Client: My target is a corrinoid adenosyltransferase from an Elusimicrobiota bacterium: MKTRLGKGDDGTTRLADGTRVRKSDPRVAACGELDELNCRLGAARAALPRRLRGLSRSLLRIQTELFEIGGRKPPPGRFVRALELELRAMQTALPSLEGFVLPGGRRASVELHLARSACRRAERAAAALSRPAPGALPYLNRLSDWLFAAARRAS

The starting binder is an antibody Fv: VH: EVQLVESGGGLVQPGGSLRLSCAASGFTFSKFGIHWVRQAPGKGLEWVASIRPRSGRTSYADSVKGRFTISADTSKNTAYLQMNSLRAEDTAVYYCARNWYIVTHSGGYRDHPLDYWGQGTLVTVSS VL: DIQMTQSPSSLSASVGDRVTITCRASQSISYYLAWYQQKPGKAPKLLIYSSYVLESGVPSRFSGSRSGTDFTLTISSLQPEDFATYYCQQSYSSPFTFGQGTKVEIK

The predicted pose of the binder on its target:
Amino acid sequence: MKTRLGKGDDGTTRLADGTRVRKSDPRVAACGELDELNCRLGAARAALPRRLRGLSRSLLRIQTELFEIGGRKPPPGRFVRALELELRAMQTALPSLEGFVLPGGRRASVELHLARSACRRAERAAAALSRPAPGALPYLNRLSDWLFAAARRAS
Amino acid sequence: EVQLVESGGGLVQPGGSLRLSCAASGFTFSKFGIHWVRQAPGKGLEWVASIRPRSGRTSYADSVKGRFTISADTSKNTAYLQMNSLRAEDTAVYYCARNWYIVTHSGGYRDHPLDYWGQGTLVTVSS
Amino acid sequence: DIQMTQSPSSLSASVGDRVTITCRASQSISYYLAWYQQKPGKAPKLLIYSSYVLESGVPSRFSGSRSGTDFTLTISSLQPEDFATYYCQQSYSSPFTFGQGTKVEIK
Repeated sequence: MKTRLGKGDDGTTRLADGTRVRKSDPRVAACGELDELNCRLGAARAALPRRLRGLSRSLLRIQTELFEIGGRKPPPGRFVRALELELRAMQTALPSLEGFVLPGGRRASVELHLARSACRRAERAAAALSRPAPGALPYLNRLSDWLFAAARRAS
Repeated sequence: EVQLVESGGGLVQPGGSLRLSCAASGFTFSKFGIHWVRQAPGKGLEWVASIRPRSGRTSYADSVKGRFTISADTSKNTAYLQMNSLRAEDTAVYYCARNWYIVTHSGGYRDHPLDYWGQGTLVTVSS
Repeated sequence: DIQMTQSPSSLSASVGDRVTITCRASQSISYYLAWYQQKPGKAPKLLIYSSYVLESGVPSRFSGSRSGTDFTLTISSLQPEDFATYYCQQSYSSPFTFGQGTKVEIK
């Protein structure tokens, strides 16, 4: 396969399903937000300490799942359920919250908050589509909650 | 194993009162929301009230506001429904059910649906 | 209040049939829709949440979908244990209202 360099020279680009569209298309924006989110997850993985290797494995799984969603594959319900099982476990182990949490502190926690923010942008971009991939919104919504709990765990 | 056991149902005259209990076990009670859902004989399900035991935050259906009070005692892992000024239309099987909920970064909550239900307790309001 | 309208109110089907039940919300509830199964004399059991996510232990013949404010529960091949009443519920905002129910009976 040739490299992708130069494949947008005429103001168009190709969606993962092969459809050629203008770069201004909302679907291109949503794909771009998913790509940034995945990059942020990679950055968070790079910052995680060894004591959180279980969290690192979960992030790698999530990156793979996001790649499939970026390819316009509807996420199966088991992806959401896996996030929820992990989220419930993290929330049970974490102290109860009485208010807002300011992002800050250890680098891994900061990176996870940045990923959470990117996830919320990706969710809004997907929600703006006339025909979002089925299941993408529940997945992205739950992932932002997961990243919040993960950021607290990494703090 | 998760269990929710309702008690306190019975026969009561219109205008009377009853207190239902929902004893919980097999999970961290303070981390879940508790709901009451009722079902009149031969009819569908009607959501009645909910509480988050940790914060004490409550919510009610319009049909019971001012007459019913939901409460929880986390030291006993038990939720309660105090039902006052009972009417014939309150006749139903009352189910206790739980949901987990997500605490968001802004301090809000997202509610999961009701994943475990008790066996129900019958309340009959009749002369 | 958000009203949930189920259809049909009842249906008769044979083992092996594909069964479809619909639920319509009176306003947008996004994807916050659950399906419950209730057998006579028993408490309801959660089947599906977030419109399409199967609860643990629920057979894969059950599926859910959403189109705008219209939601569908499908049983791809009806089994004897699936004869029950099915309810939808919105979990978008309090009060968390239920549909009227759909009774699935053996033909």

How does it sit?

Consultant: The structures are computed, and every effect comes from a model's assessment of the interface rather than a measurement. Numbering runs sequentially along each chain, not by an antibody scheme. Binder residues are marked heavy or light; the rest are the target's.

Heavy CDR3 lies across the target's helices, with heavy W100 against L87 and R88, heavy H105 against R116 and F148, and heavy R110 paired with D145. Light Y31, light Y49 and light Y52 cover a patch around E84 and P138. This design is our first parent, the best so far against which a trial is judged.

Client: What do heavy R110D, light Y31M and light Y32K do to the strength of the complex?

Consultant: They are predicted to weaken it. Heavy D110 pairs with R142, but replaces the salt bridge to D145 with like charges. Light K32 brings a positive charge near R142, and light M31 loses L137 and N141. Repulsion is a plausible contributor.

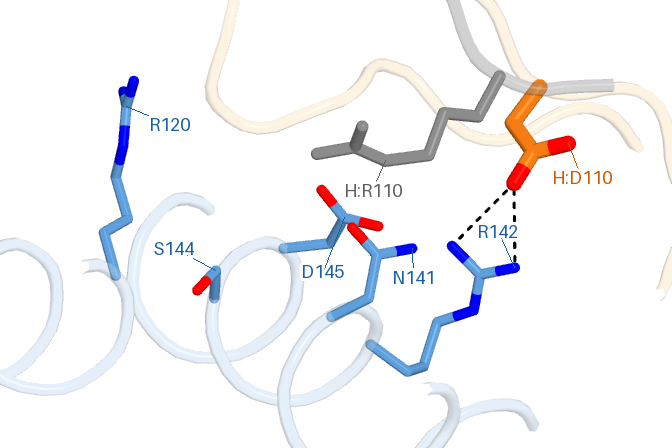
Heavy R110D, old side chain gray and new orange, with target residues including R142 and D145 in blue. The close-ups each come from a single predicted structure, whose polar contacts are dashed; a bond that most other predictions lack is treated as absent in the text.

Client: Do heavy T104H and heavy S106P make the association less stable?

Consultant: Yes, far less stable in the prediction. Neither position makes much contact before or after, although heavy I102 loses its contact with R142. The contacts hardly explain so large a drop; proline may distort the loop.

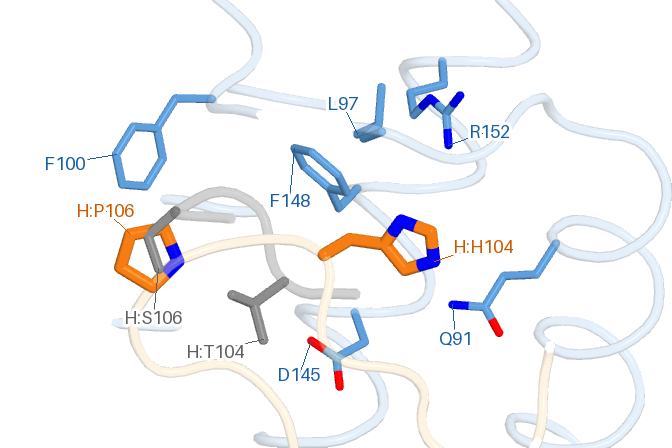
Heavy T104H and heavy S106P, with F100, D145 and F148.

Client: Briefly: heavy V103N, heavy R110H, light S50W and binding?

Consultant: Predicted binding is impaired. Heavy N103 keeps the backbone hydrogen bond to Q91, and light W50 gains contact with V80, E84 and R142. But heavy H110 only grazes N141 and D145, and the lost salt bridge may outweigh the added packing.

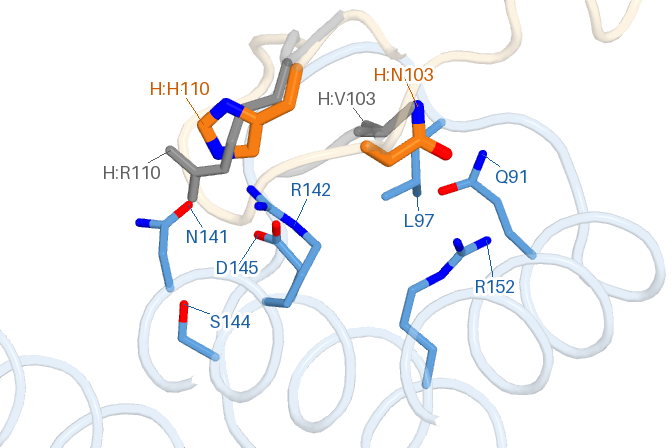
Heavy V103N and heavy R110H, with Q91, N141 and D145.

Client: What is expected of light Y52E, light V53I and light L54P relative to the parent?

Consultant: Binding is likely impaired. Light E52 keeps a hydrogen bond to the G135 backbone, but loses the one to P75 and trades the ring's packing for contact with P134. Light I53 shifts from G77 and V80 to P138. A new backbone bond from light P54 to R81 apparently fails to compensate.

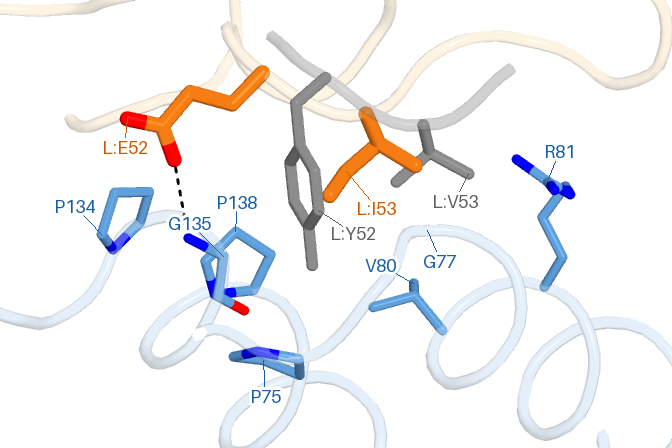
Light Y52E and light V53I, with G77, V80, P134 and P138.

Client: What would you anticipate from heavy R110F, light Y49E and light Y52G?

Consultant: A large decline in predicted binding. The model cannot place the binder reliably, so the new contacts are unknown. The changes remove the partner of D145 and both tyrosine rings, and could set a glutamate against E84; any of these might matter.

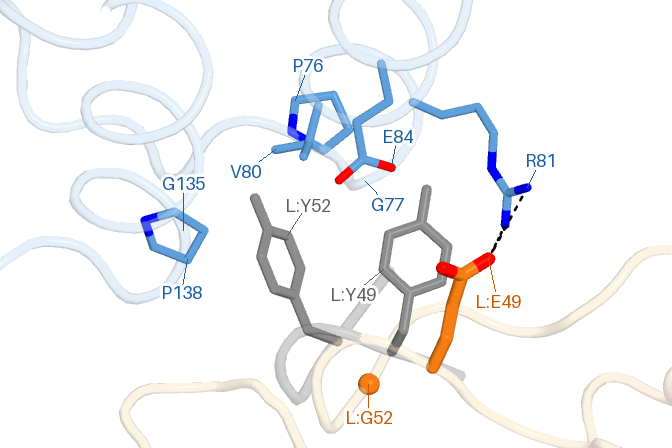
Light Y52G and light Y49E, with G77, E84 and P138.

Client: Is binding preserved, improved or reduced following heavy T104F, heavy H105V and heavy S106L?

Consultant: Greatly reduced, by prediction, with no dependable arrangement of the complex. Valine may be too short to reach R116 and F148 as heavy H105 does, or its bulkier neighbours may disturb the loop.

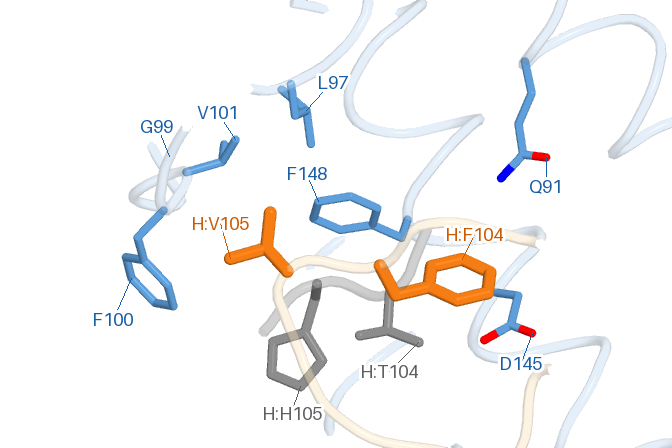
Heavy H105V and heavy T104F, with F100, V101 and F148.

Client: What do heavy W100Y, light Y49N and light Y52L do to the complex's strength?

Consultant: Nothing notable is predicted, so the parent stays. Heavy Y100 gives up packing against E84 and L87 for hydrogen bonds to Q91, T92 and the R88 backbone. Light N49 still bonds to E84, while light L52 retains only G135. Gains and losses seem to balance.

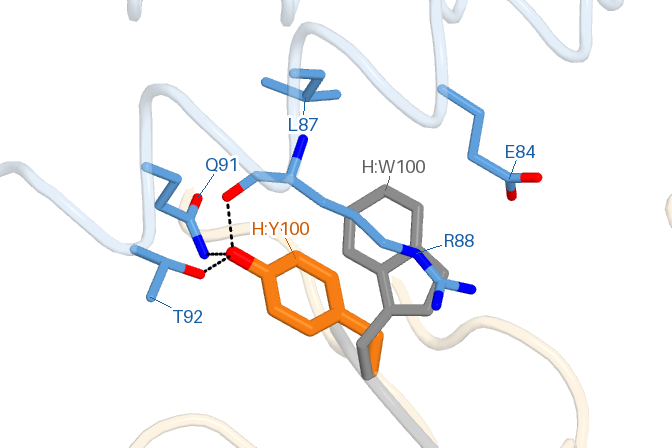
Heavy W100Y, with L87, R88, Q91 and T92.

Client: Do light Y31F and light S56E destabilize the association?

Consultant: No, modelled stability is about the same. Light F31 loses the hydrogen bond to N141 but still rests on L137 and P138, and light E56 gains a salt bridge to R81. Either both differences are minor or they cancel. Neither change is kept.

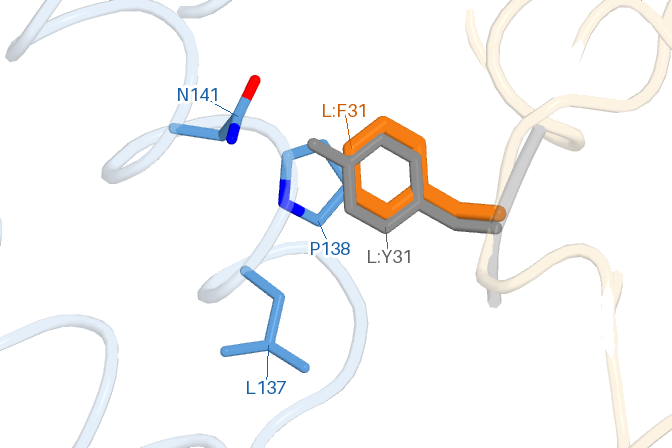
Light Y31F, with L137, P138 and N141.

Client: In brief, how do heavy S106R, heavy G107F and heavy R110H affect binding?

Consultant: They are predicted to impair it. Heavy F107 finds new contact with G99 and F100, but heavy R106 approaches the similarly charged R120, and heavy H110 lets go of N141 and D145. Again, added packing may not repay a lost charge pair.

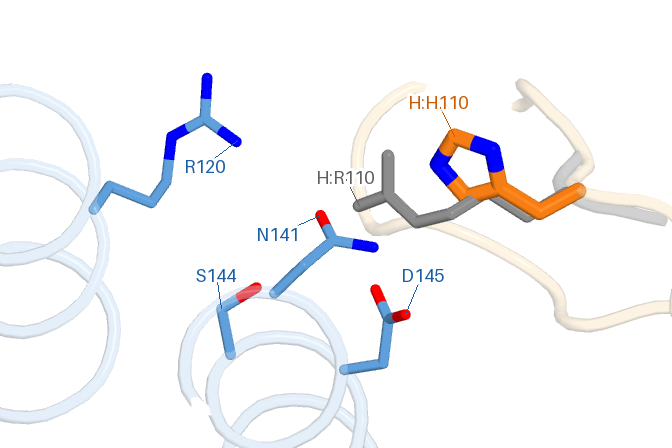
Heavy R110H, with R120, N141 and D145.

Client: How should heavy Y101G with light Y32N compare with the parent?

Consultant: Binding is expected to be far worse, and no trustworthy placement emerges. Heavy Y101 bonds to Q91 through its backbone, which glycine could also do, and light Y32 only brushes N141. Perhaps the rings support the loops, or glycine allows too much flexibility.

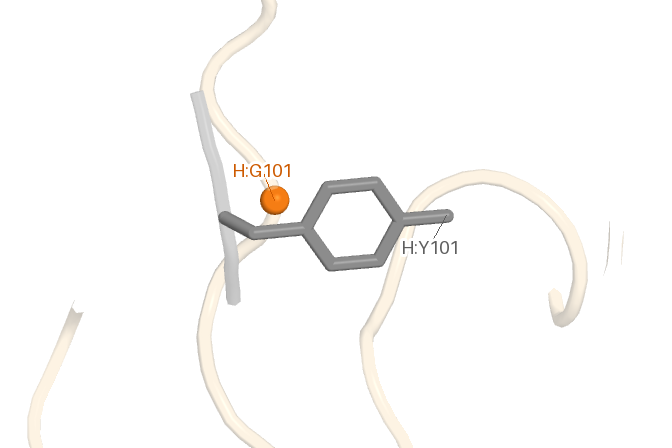
Heavy Y101G, with no target residue near enough to draw.

Client: What would you anticipate from a trial of light Y52E and light S56L?

Consultant: A decline in computed binding. Light L56 remains at the fringe of R81, while light E52 again loses P75, G77 and P138. Glutamate is the likelier cause: this glycine- and proline-rich patch offers it little in return for shedding water, whereas nonpolar leucine appears in a neutral trial.

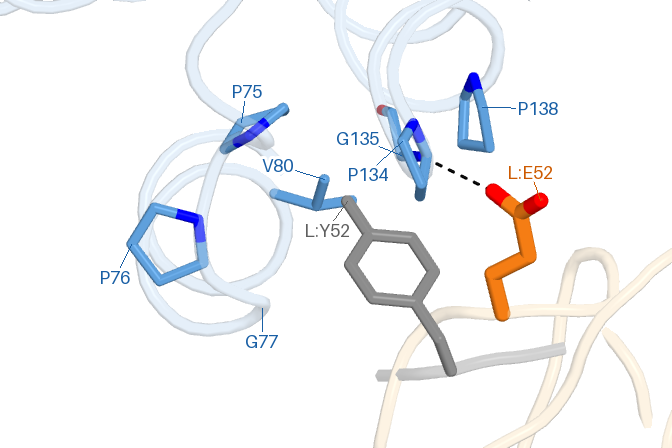
Light Y52E, with P75, G77, G135 and P138.

Client: Do heavy R54G and heavy H105F preserve, improve or reduce binding?

Consultant: They improve predicted binding, and both enter the new parent. Heavy F105 gives up histidine's hydrogen bond to R116 and contact with R120, but stays against R116 and F148 and adds V101, P103 and H113. Heavy G54 loses the links to S96 and E98. A nonpolar ring fitting a partly hydrophobic pocket is the natural reading, though neither change is tested alone.

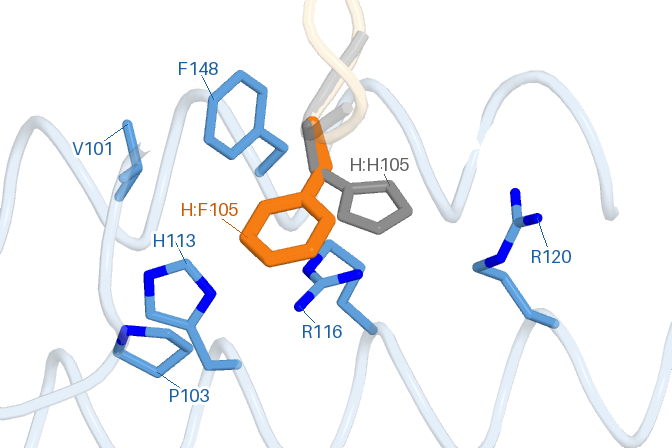
Heavy H105F, with V101, P103, H113, R116 and F148.

Client: What do heavy H112N and light V53I do to the strength of this complex?

Consultant: Nothing notable in the prediction, and neither is kept. Heavy N112 stays peripheral, like the histidine, and light I53 covers G77 and V80 as valine does. Light Y52 loses its bond to G135 without evident cost.

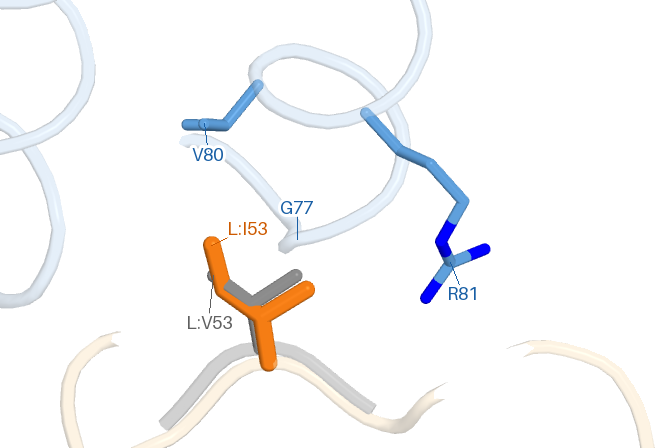
Light V53I, with G77, V80 and R81.

Client: Do heavy V103A, heavy H112T and light Y31I make the association less stable?

Consultant: No, it is predicted to become more stable, and all three carry forward. Heavy A103 keeps the backbone bond to Q91 and now touches L97, while heavy T112 makes no lasting contact. Light I31 stays against P138 and N141, losing L137 and the hydrogen bond. Heavy Y109 newly rests on L97 and bonds to its backbone, so the smaller side chains may let the loop settle differently.

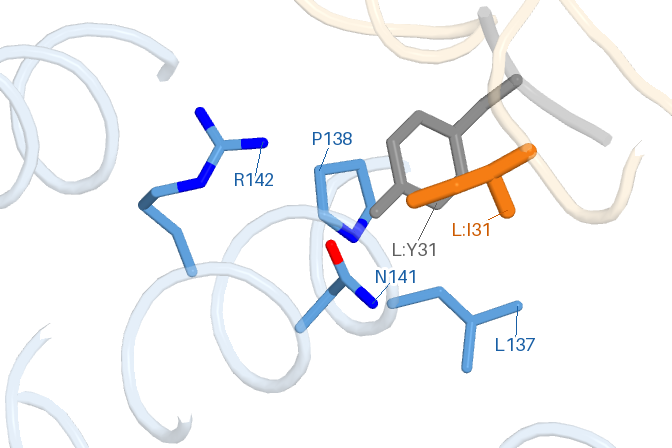
Light Y31I, with L137, P138 and N141.

Client: Briefly: heavy K31A, heavy W100F and binding?

Consultant: No effect is predicted, so the parent stands. Heavy A31 touches T92 just as lysine does, and heavy F100 keeps R88 and Q91 while losing L87. A smaller ring seems sufficient here.

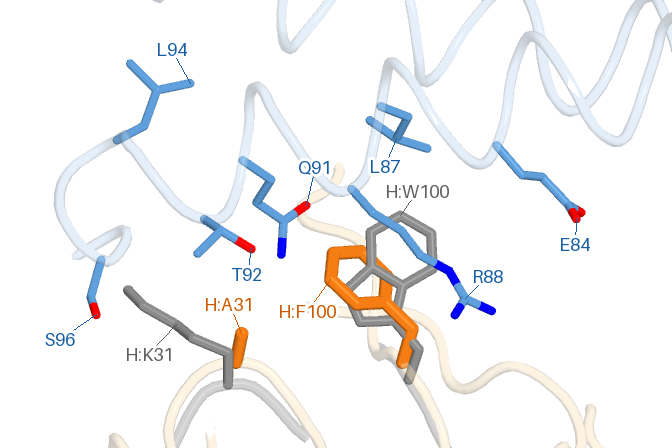
Heavy W100F and heavy K31A, with L87, R88, Q91 and T92.

Client: Which design is best overall?

Consultant: The one carrying heavy R54G, heavy V103A, heavy H105F, heavy H112T and light Y31I. It is predicted to bind far better than the start, with a confidently modelled interface: VH: EVQLVESGGGLVQPGGSLRLSCAASGFTFSKFGIHWVRQAPGKGLEWVASIRPGSGRTSYADSVKGRFTISADTSKNTAYLQMNSLRAEDTAVYYCARNWYIATFSGGYRDTPLDYWGQGTLVTVSS VL: DIQMTQSPSSLSASVGDRVTITCRASQSISIYLAWYQQKPGKAPKLLIYSSYVLESGVPSRFSGSRSGTDFTLTISSLQPEDFATYYCQQSYSSPFTFGQGTKVEIK

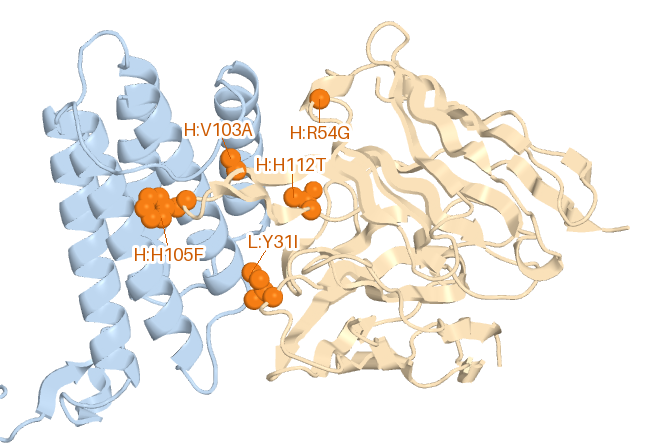
The final complex, target pale blue and binder pale orange, with side chains that differ from the start as orange spheres.

Client: What does this target want from a binder?

Consultant: Every trial combines changes, so individual preferences are inferred. The predictions favor an interface centred on heavy CDR3: an aromatic ring at heavy 100 against R88, backbone bonds from heavy 101 and heavy 103 to Q91, and heavy I102 against L87. They favor a small residue at heavy 103, with heavy Y109 reaching L97, phenylalanine at heavy 105 beside H113 and F148, and arginine at heavy 110 to pair with D145.

On the light chain, they favor a hydrophobic side chain at light 31 against P138, a hydrogen-bond partner for E84 at light 49, and an uncharged packing residue at light 52.

They argue against replacing heavy R110, putting glutamate at light 52, or adding positive charge beside R120 or R142. The steepest predicted losses come in trials that put glycine at heavy 101, enlarge heavy 104 while altering heavy 106, or remove heavy R110 together with light Y49 and light Y52, so those are the patterns to avoid.